The target is an OsmC family peroxiredoxin from a Betaproteobacteria bacterium.

Target sequence: MAKVVVRKSEAEGFYTGTAGDFKIEIERGEIRSPRSIDLVLLGLGSCTIATIAHYLRRKGLPADAVDVELAAHFDEKTGAYGDFSVRLHVVDSIPPETRKVIAGIAKTCRIHRTLESALRISTELAEPSAAPGAPSI

Starting antibody Fv, numbered sequentially along each chain: VH: EVQLVESGGGLVQPGGSLRLSCAASGFTFRGYSIDWVRQAPGKGLEWVADVNPNKGETIYNQRFKGRFTLSVDRSKNTLYLQMNSLRAEDTAVYYCARTSLLQRAMDYWGQGTLVTVSS VL: DIQMTQSPSSLSASVGDRVTITCKASQDIMDELAWYQQKPGKAPKLLIYSADTLQTGVPSRFSGSGSGTDFTLTISSLQPEDFATYYCQQVLLQPWTFGQGTKVEIK

Folding the sequences together gives this model.
């Protein structure tokens, strides 16, 4: 189970996102911190590059041979982010047939498959006085 | 319930054309592609093409270059496979199948429609 | 294109036998493999996806294993209704490709 908590920070206008022992600072105005969409793209990008690196290690190839560039288009008509794009930058020493496989591998990462699926998001109110991150019972 | 119903198969002369339909119901297209797979009599399965109806993206097996075109009518929840310049080797049962993008597998298949290309 | 080769092309077995069908990919496809069952006159039916994950509603006597290039479908105790042709399919790279099929006949 993956779990994160976002709550007010001691710094005015900031929230702290916590995942285990790691923290990120999030500014309400999103000027001095990544935007929400940037965090989504970083999640997809980290999964994509890790999946490709795993494959390259299995093949005895440099695991750091690929950089991943991601973008998302905000559609004013729908009020939502539309098409996400993933661009793979592969070092020249990787053979052309392997580059085709790398493009296929990129699509198999768990976050890519999750984002293309029919997600269910449920929202509930916690019991009064429940601490953030406490298990629901 | 999920349904995929193929239609439009029949007998056609070599060099002729035929349009197959796949009527989809019982699910929403998000998270799926719709694929065409064919099976010649007594033979195995061969992938023809697919479409992601939400993206409108179509991908073809290069073996069918320029002869087959896949399209979607979202208002009817129906996919079409336009087949041109038909040859005897195109004789097959044509299935449409739903591919789960999460599972990466064809989790539901129609019953197929027979195309016979013969003089 | 990725070629998928199944073995054997056909086999005969008795009810209760353990049946093993193999599928070999022409290149590393990780676990991106599905297995299908096709009975005469019917469309294929999904059995296994991701090489080893059983589709909902499929009997537990079916199992899949393998990764990379070598994959196996096992029927632990063959039943009369398992008379069918079985296909593997790679789903790493388009065009998706199927093995040539393995026909299982019940003695």
């Amino acid at each position: 189970m993956a779990k994160v908590v976002v709550r007010k920070s001691e710094a005015e206008g900031f929230y702290t996102g916590t995942a285990g022992d790691f923290k990120i600072e999030i500014e309400r105005g999103e000027i001095r911190s990544p935007r929400s969409i940037d965090l989504v793209l970083l999640g997809l990008g980290s999964c994509t590059i890790a999946t490709i690196a795993h494959y390259l290690r299995r093949k005895g190839l440099p695991a750091d041979a690929v950089d991943v560039e991601l973008a998302a288009h905000f559609d004013e008509k729908t009020g939502a982010y539309g098409d996400f794009s993933v661009r793979l930058h592969v070092v020249d020493s990787i053979p052309p047939e392997t580059r085709k496989v790398i493009a296929g591998i990129a699509k198999t990462c768990r976050i890519h498959r999750t984002l293309e699926s029919a997600l269910r998001i449920s929202t509930e109110l916690a019991e009064p006085s429940a601490a953030p991150g406490a298990p629901s019972i | 319930e999920v349904q995929l119903v193929e239609s439009g198969g029949g007998l056609v002369q070599p060099g002729g054309s035929l349009r197959l339909s796949c009527a989809a119901s019982g699910f929403t297209f998000r998270g799926y592609s719709i694929d065409w797979v064919r099976q010649a009599p007594g033979k195995g399965l061969e992938w023809v093409a697919d479409v992601n109806p939400n993206k409108g993206e179509t991908i073809y097996n290069q073996r069918f270059k320029g002869r087959f075109t896949l399209s979607v009518d979202r208002s009817k929840n129906t996919l079409y496979l336009q087949m041109n310049s038909l040859r005897a080797e195109d004789t097959a049962v044509y299935y449409c199948a739903r591919t789960s993008l999460l599972q990466r597998a064809m989790d539901y298949w129609g019953q197929g429609t027979l195309v016979t290309v013969s003089s | 294109d990725i070629q998928m080769t199944q073995s054997p092309s056909s086999l005969s077995a008795s009810v209760g036998d353990r049946v093993t069908i193999t599928c070999k990919a022409s290149q590393d496809i990780m676990d991106e493999l599905a297995w299908y069952q096709q009975k005469p006159g019917k469309a294929p039916k999904l059995l296994i996806y991701s090489a080893d994950t059983l589709q909902t509603g499929v009997p537990s006597r079916f199992s899949g294993s393998g990764s990379g290039t070598d994959f196996t479908l096992t029927i632990s105790s063959l039943q009369p209704e398992d008379f069918a042709t079985y296909y593997c399919q790679q789903v790493l790279l388009q065009p998706w490709t199927f093995g040539q099929g393995t026909k299982v006949e019940i003695k």

All structures and binding changes here come from a computational model that predicts and assesses interfaces, not from measurement.

## Mutant 1: VH K55Y

VH K55Y lowers predicted affinity relative to the starting design, which remains the baseline. In CDR-H2, K55 forms a salt bridge with target E116, whereas the tyrosine mutant cannot be placed reliably. Removing a positive charge beside an acidic residue probably accounts for the loss.

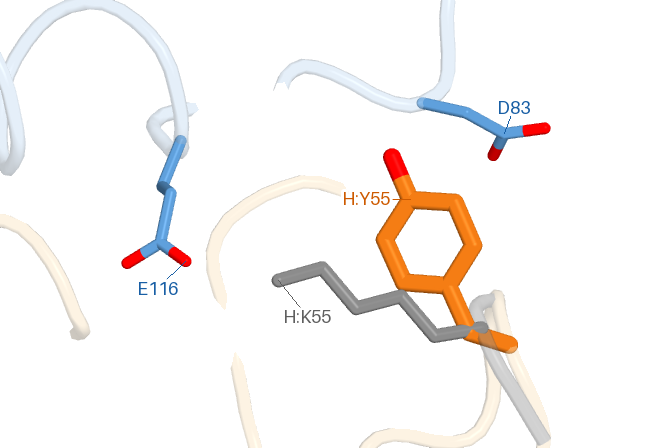
VH K55Y near target D83 and E116, with the old side chain in gray, the new one in orange and target residues in blue. Throughout, dashed lines are the polar contacts of just the one model drawn; a bond that most other predictions lack is treated as absent in the text.

## Mutant 2: VH R104H/VL L92H

VH R104H/VL L92H ranks worse and is dropped. In the baseline, VH R104 in CDR-H3 lies against target R113 despite their like charges, and VL L92 in CDR-L3 contacts target I105. The mutant's binding mode is uncertain. Polar histidine may suit the hydrophobic I105 poorly, but the effects of the changes cannot be separated.

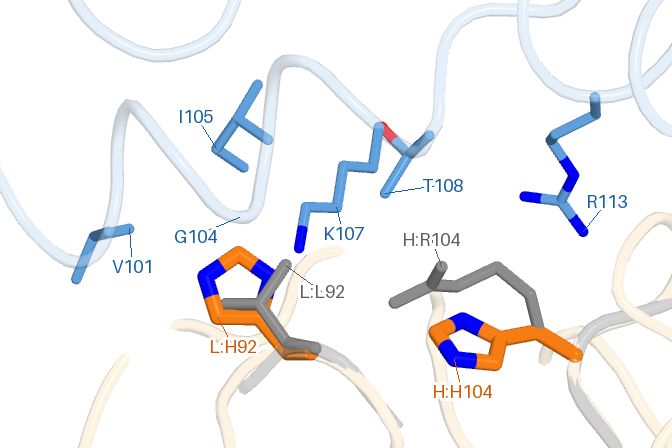
VH R104H/VL L92H overlaid on the baseline pose, near target I105, T108 and R113.

## Mutant 3: VL M30D

VL M30D is predicted to be deleterious and is not kept. The CDR-L1 methionine rests against target Y55 and I105. No dependable structure emerges with aspartate, but a short, charged side chain would plausibly lose this packing and be costly to bury.

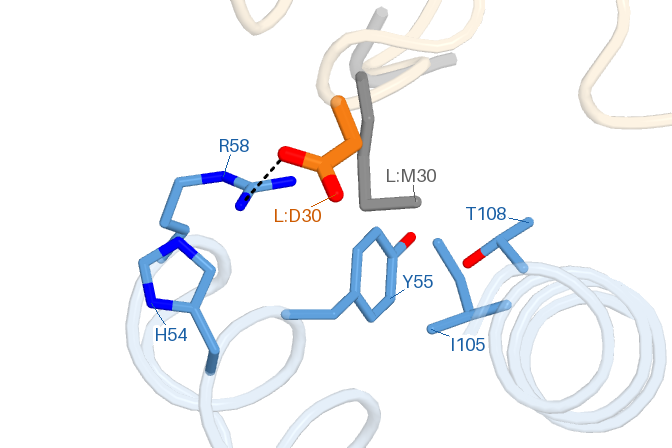
VL M30D with target H54, Y55, R58, I105 and T108.

## Mutant 4: VH L101F/VL E32P

With VH L101F/VL E32P, predicted affinity falls, so the baseline stands. VH L101 in CDR-H3 only grazes target R113 and E116, while VL E32 in CDR-L1 contacts target T108 and forms a salt bridge with R113. The mutant's contacts are unresolved. Proline removes the charge and may distort the loop, although the bulkier phenylalanine could also contribute.

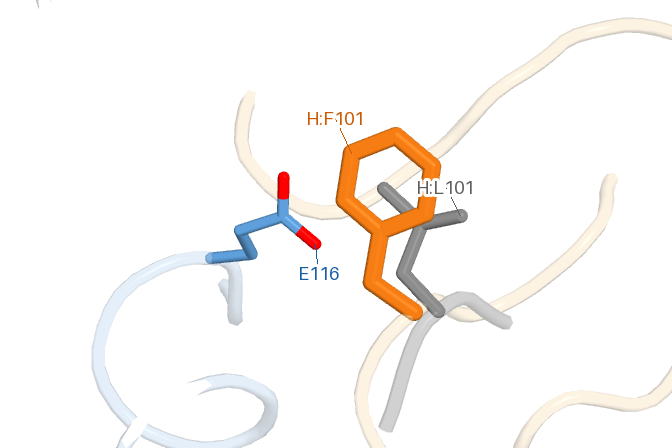
VH L101F beside target E116.

## Mutant 5: VH R104A/VL E32G

VH R104A/VL E32G is expected to hurt binding and is discarded. Alanine removes the like charge near target R113, but glycine removes the salt bridge to that same arginine, and the model settles on no clear arrangement. Any relief of repulsion seems outweighed by lost charge pairing and packing.

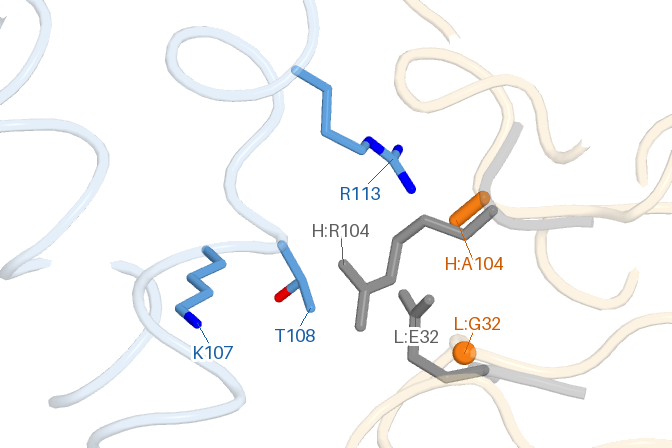
VH R104A/VL E32G with target K107, T108 and R113.

## Mutant 6: VL D28L/L92V

VL D28L/L92V raises predicted affinity and becomes the baseline. In CDR-L1, D28 contacts target Y55 and forms a salt bridge with target R58. Leucine gives up the bridge but packs against target Y55, R58 and K59, plausibly exploiting the aromatic ring and the aliphatic stems of the basic side chains. In CDR-L3, valine keeps the contact with target I105 and adds G104.

Elsewhere, VH G31 gains a backbone-to-backbone hydrogen bond with target E116, against which VH L101 now packs. VL M30 trades target I105 for H54, and VL L93 loses target V101. Neither change can be credited alone.

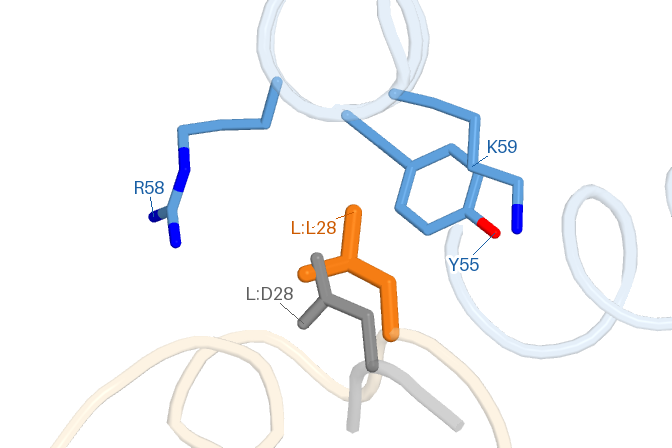
VL D28L with target Y55, R58 and K59.

## Mutant 7: VL V92I

Predicted affinity is far lower with VL V92I, so valine stays. V92 sits against G104 and I105 on a target helix, while the isoleucine mutant has no trustworthy placement. A tight fit may leave little room for an extra carbon on a branched side chain. Leucine is accommodated in the starting design, however, so size alone is an unlikely explanation.

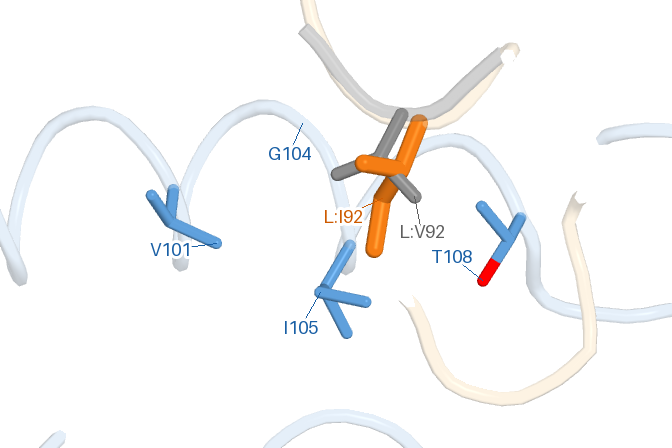
VL V92I overlaid on the baseline pose, near target V101, G104, I105 and T108.

## Mutant 8: VH G31W/R104N

VH G31W/R104N ranks far worse and is rejected. In the baseline, the backbone of G31 in CDR-H1 hydrogen-bonds to that of target E116, and VH R104 lies against target T108 and R113. The new geometry is uncertain. Tryptophan may obstruct the close backbone approach, and asparagine may be too short to replace the arginine's packing.

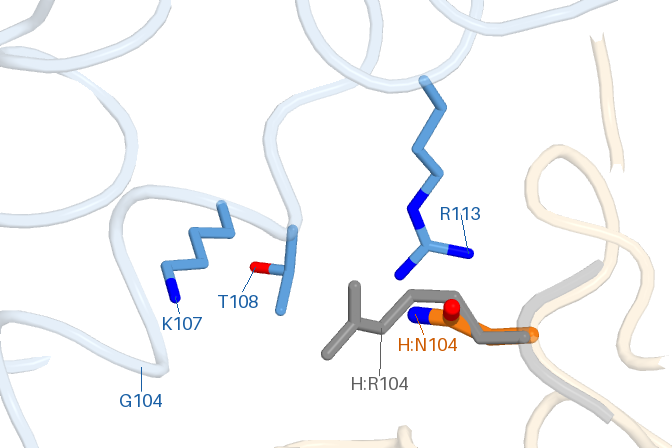
VH R104N overlaid on the baseline pose, near target G104, K107, T108 and R113.

## Mutant 9: VL S50E

VL S50E is predicted to be strongly deleterious, leaving the baseline unchanged. The CDR-L2 serine makes only marginal contact with target R113, and the mutant cannot be positioned with confidence. Glutamate would seem to complement arginine, so the contacts do not explain this result.

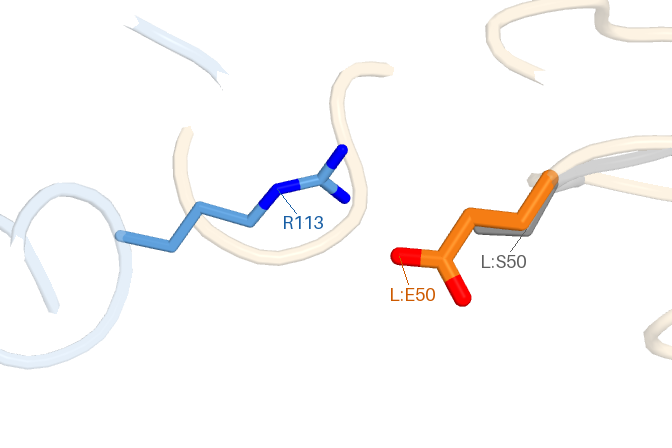
VL S50E overlaid on the baseline pose, beside target R113.

## Mutant 10: VH L101K

VH L101K is expected to help binding and is carried forward. Like leucine, lysine at this CDR-H3 position packs against target E116. Meanwhile, VH K55 switches its salt bridge from target E116 to D83. The gain probably reflects added positive charge near these acidic residues, with packing preserved by the long lysine side chain.

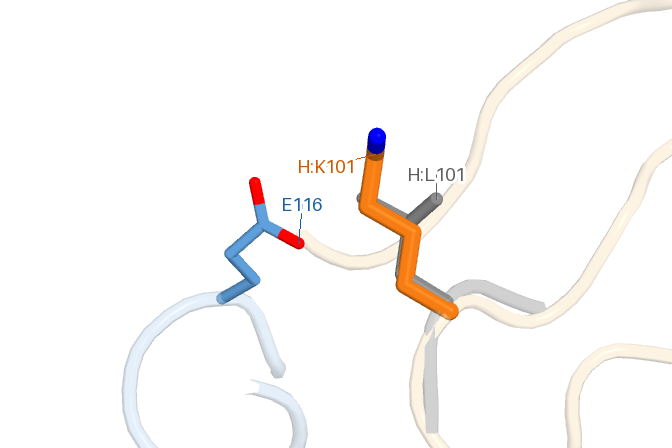
VH L101K beside target E116.

## Mutant 11: VL D31E/S50E

Predicted affinity rises with VL D31E/S50E, and both changes enter the baseline. D31 in CDR-L1 has no stable target contact, whereas the longer glutamate reaches target R58 to form a salt bridge. At VL position 50, a glancing contact with target R113 gives way to salt bridges with R110 and R113.

S50E alone ranks far worse on the earlier baseline, so its effect appears to depend on context. VL E31, VH K101 or both may support a pose in which it can pair with the arginines.

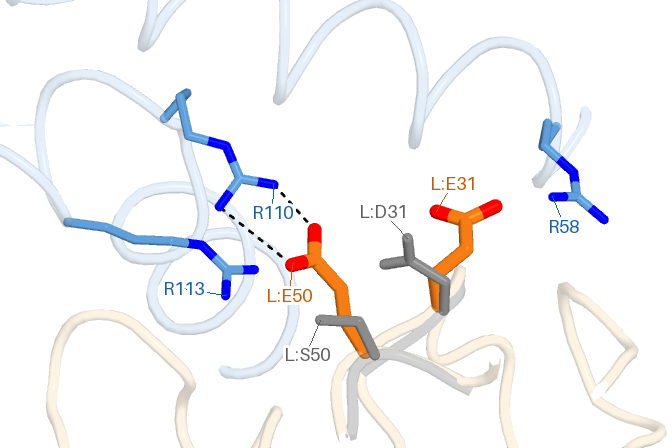
VL D31E/S50E with target R58, R110 and R113.

## Mutant 12: VL M30L

VL M30L is predicted to be roughly neutral, and methionine is retained. Leucine preserves the contacts with target H54, Y55 and R58 and adds I105. VL L28 gains a backbone hydrogen bond to target Y55, but VL E31 loses its salt bridge with target R58. These gains and losses may cancel.

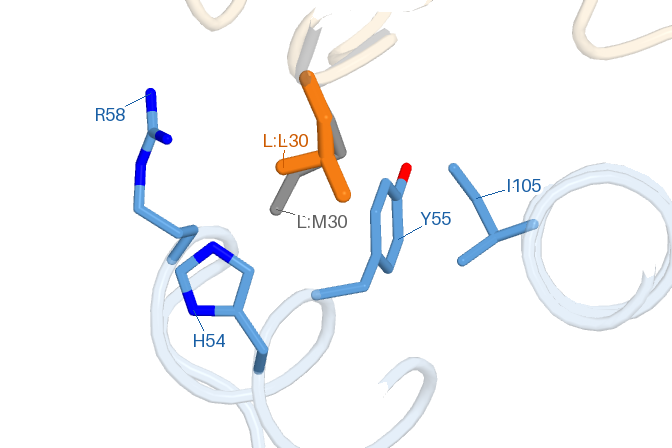
VL M30L with target H54, Y55, R58 and I105.

## Mutant 13: VL L28F

VL L28F ranks worse and is not adopted. Phenylalanine contacts target Y55, R58 and K59, as leucine does, and VL M30 gains contact with target I105. The contacts offer no clear cause, though the rigid ring may fit this surface less well.

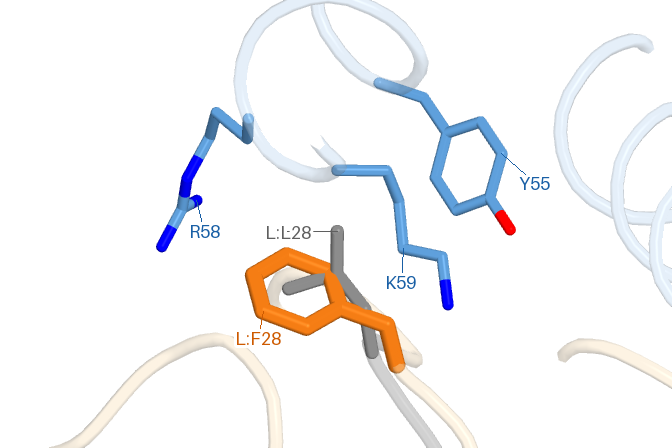
VL L28F with target Y55, R58 and K59.

## Mutant 14: VH L102I/VL E50S

Predicted affinity is lower for VH L102I/VL E50S, and neither change is kept. In CDR-H3, isoleucine retains the backbone hydrogen bond to target R113 but shifts its packing from R113 to S117. Serine at VL position 50 loses the salt bridges with target R110 and R113, while VL L28 gains a backbone hydrogen bond to target Y55. The lost charge pairing is a likely cause, although L102I may share responsibility.

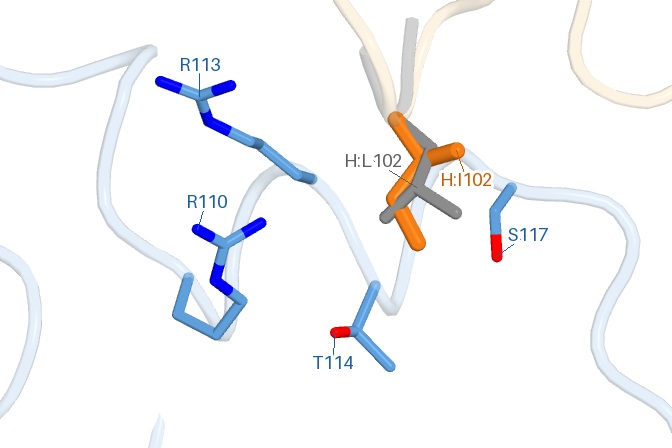
VH L102I with target R110, R113, T114 and S117.

## Final design

The best design is mutant 11, which carries VH L101K and VL D28L/D31E/S50E/L92V. It ranks far better than the start, and its interface is predicted with moderate confidence.

Final sequence: VH: EVQLVESGGGLVQPGGSLRLSCAASGFTFRGYSIDWVRQAPGKGLEWVADVNPNKGETIYNQRFKGRFTLSVDRSKNTLYLQMNSLRAEDTAVYYCARTSKLQRAMDYWGQGTLVTVSS VL: DIQMTQSPSSLSASVGDRVTITCKASQLIMEELAWYQQKPGKAPKLLIYEADTLQTGVPSRFSGSGSGTDFTLTISSLQPEDFATYYCQQVVLQPWTFGQGTKVEIK

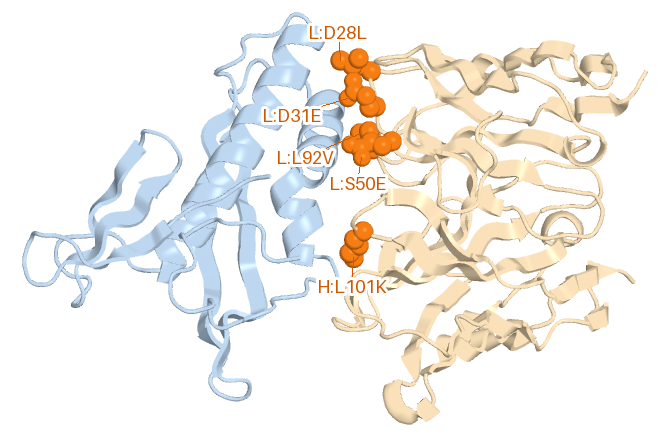
The final complex, with the target in pale blue, the binder in pale orange and side chains that differ from the start as orange spheres.

## What the predictions favor

The predictions favor glutamates facing the target's arginines: VL E31 at R58, VL E32 at R113, and VL E50 at R110 and R113. E50 is favored only in designs that also carry VL E31 and VH K101. Acidic target residues suit lysine, with VH K101 forming a salt bridge to E116 in the final model and VH K55 preferred over tyrosine.

Along the target helices, nonaromatic hydrophobic side chains fare best: leucine at VL 28 and methionine or leucine at VL 30 around target Y55, and valine at VL 92 against target G104 and I105. VH R30 hydrogen-bonds to the target backbone at L115 and S117, and VH L102 holds target R113 through packing and a backbone hydrogen bond.

The predictions argue against aspartate at VL 30, phenylalanine at VL 28 and especially isoleucine at VL 92. Replacing VH G31, L102 or R104, or VL E32, is also disfavored, although this evidence comes only from paired changes. VH R104 appears worth keeping for its packing against target T108 and R113, despite the neighboring like charge.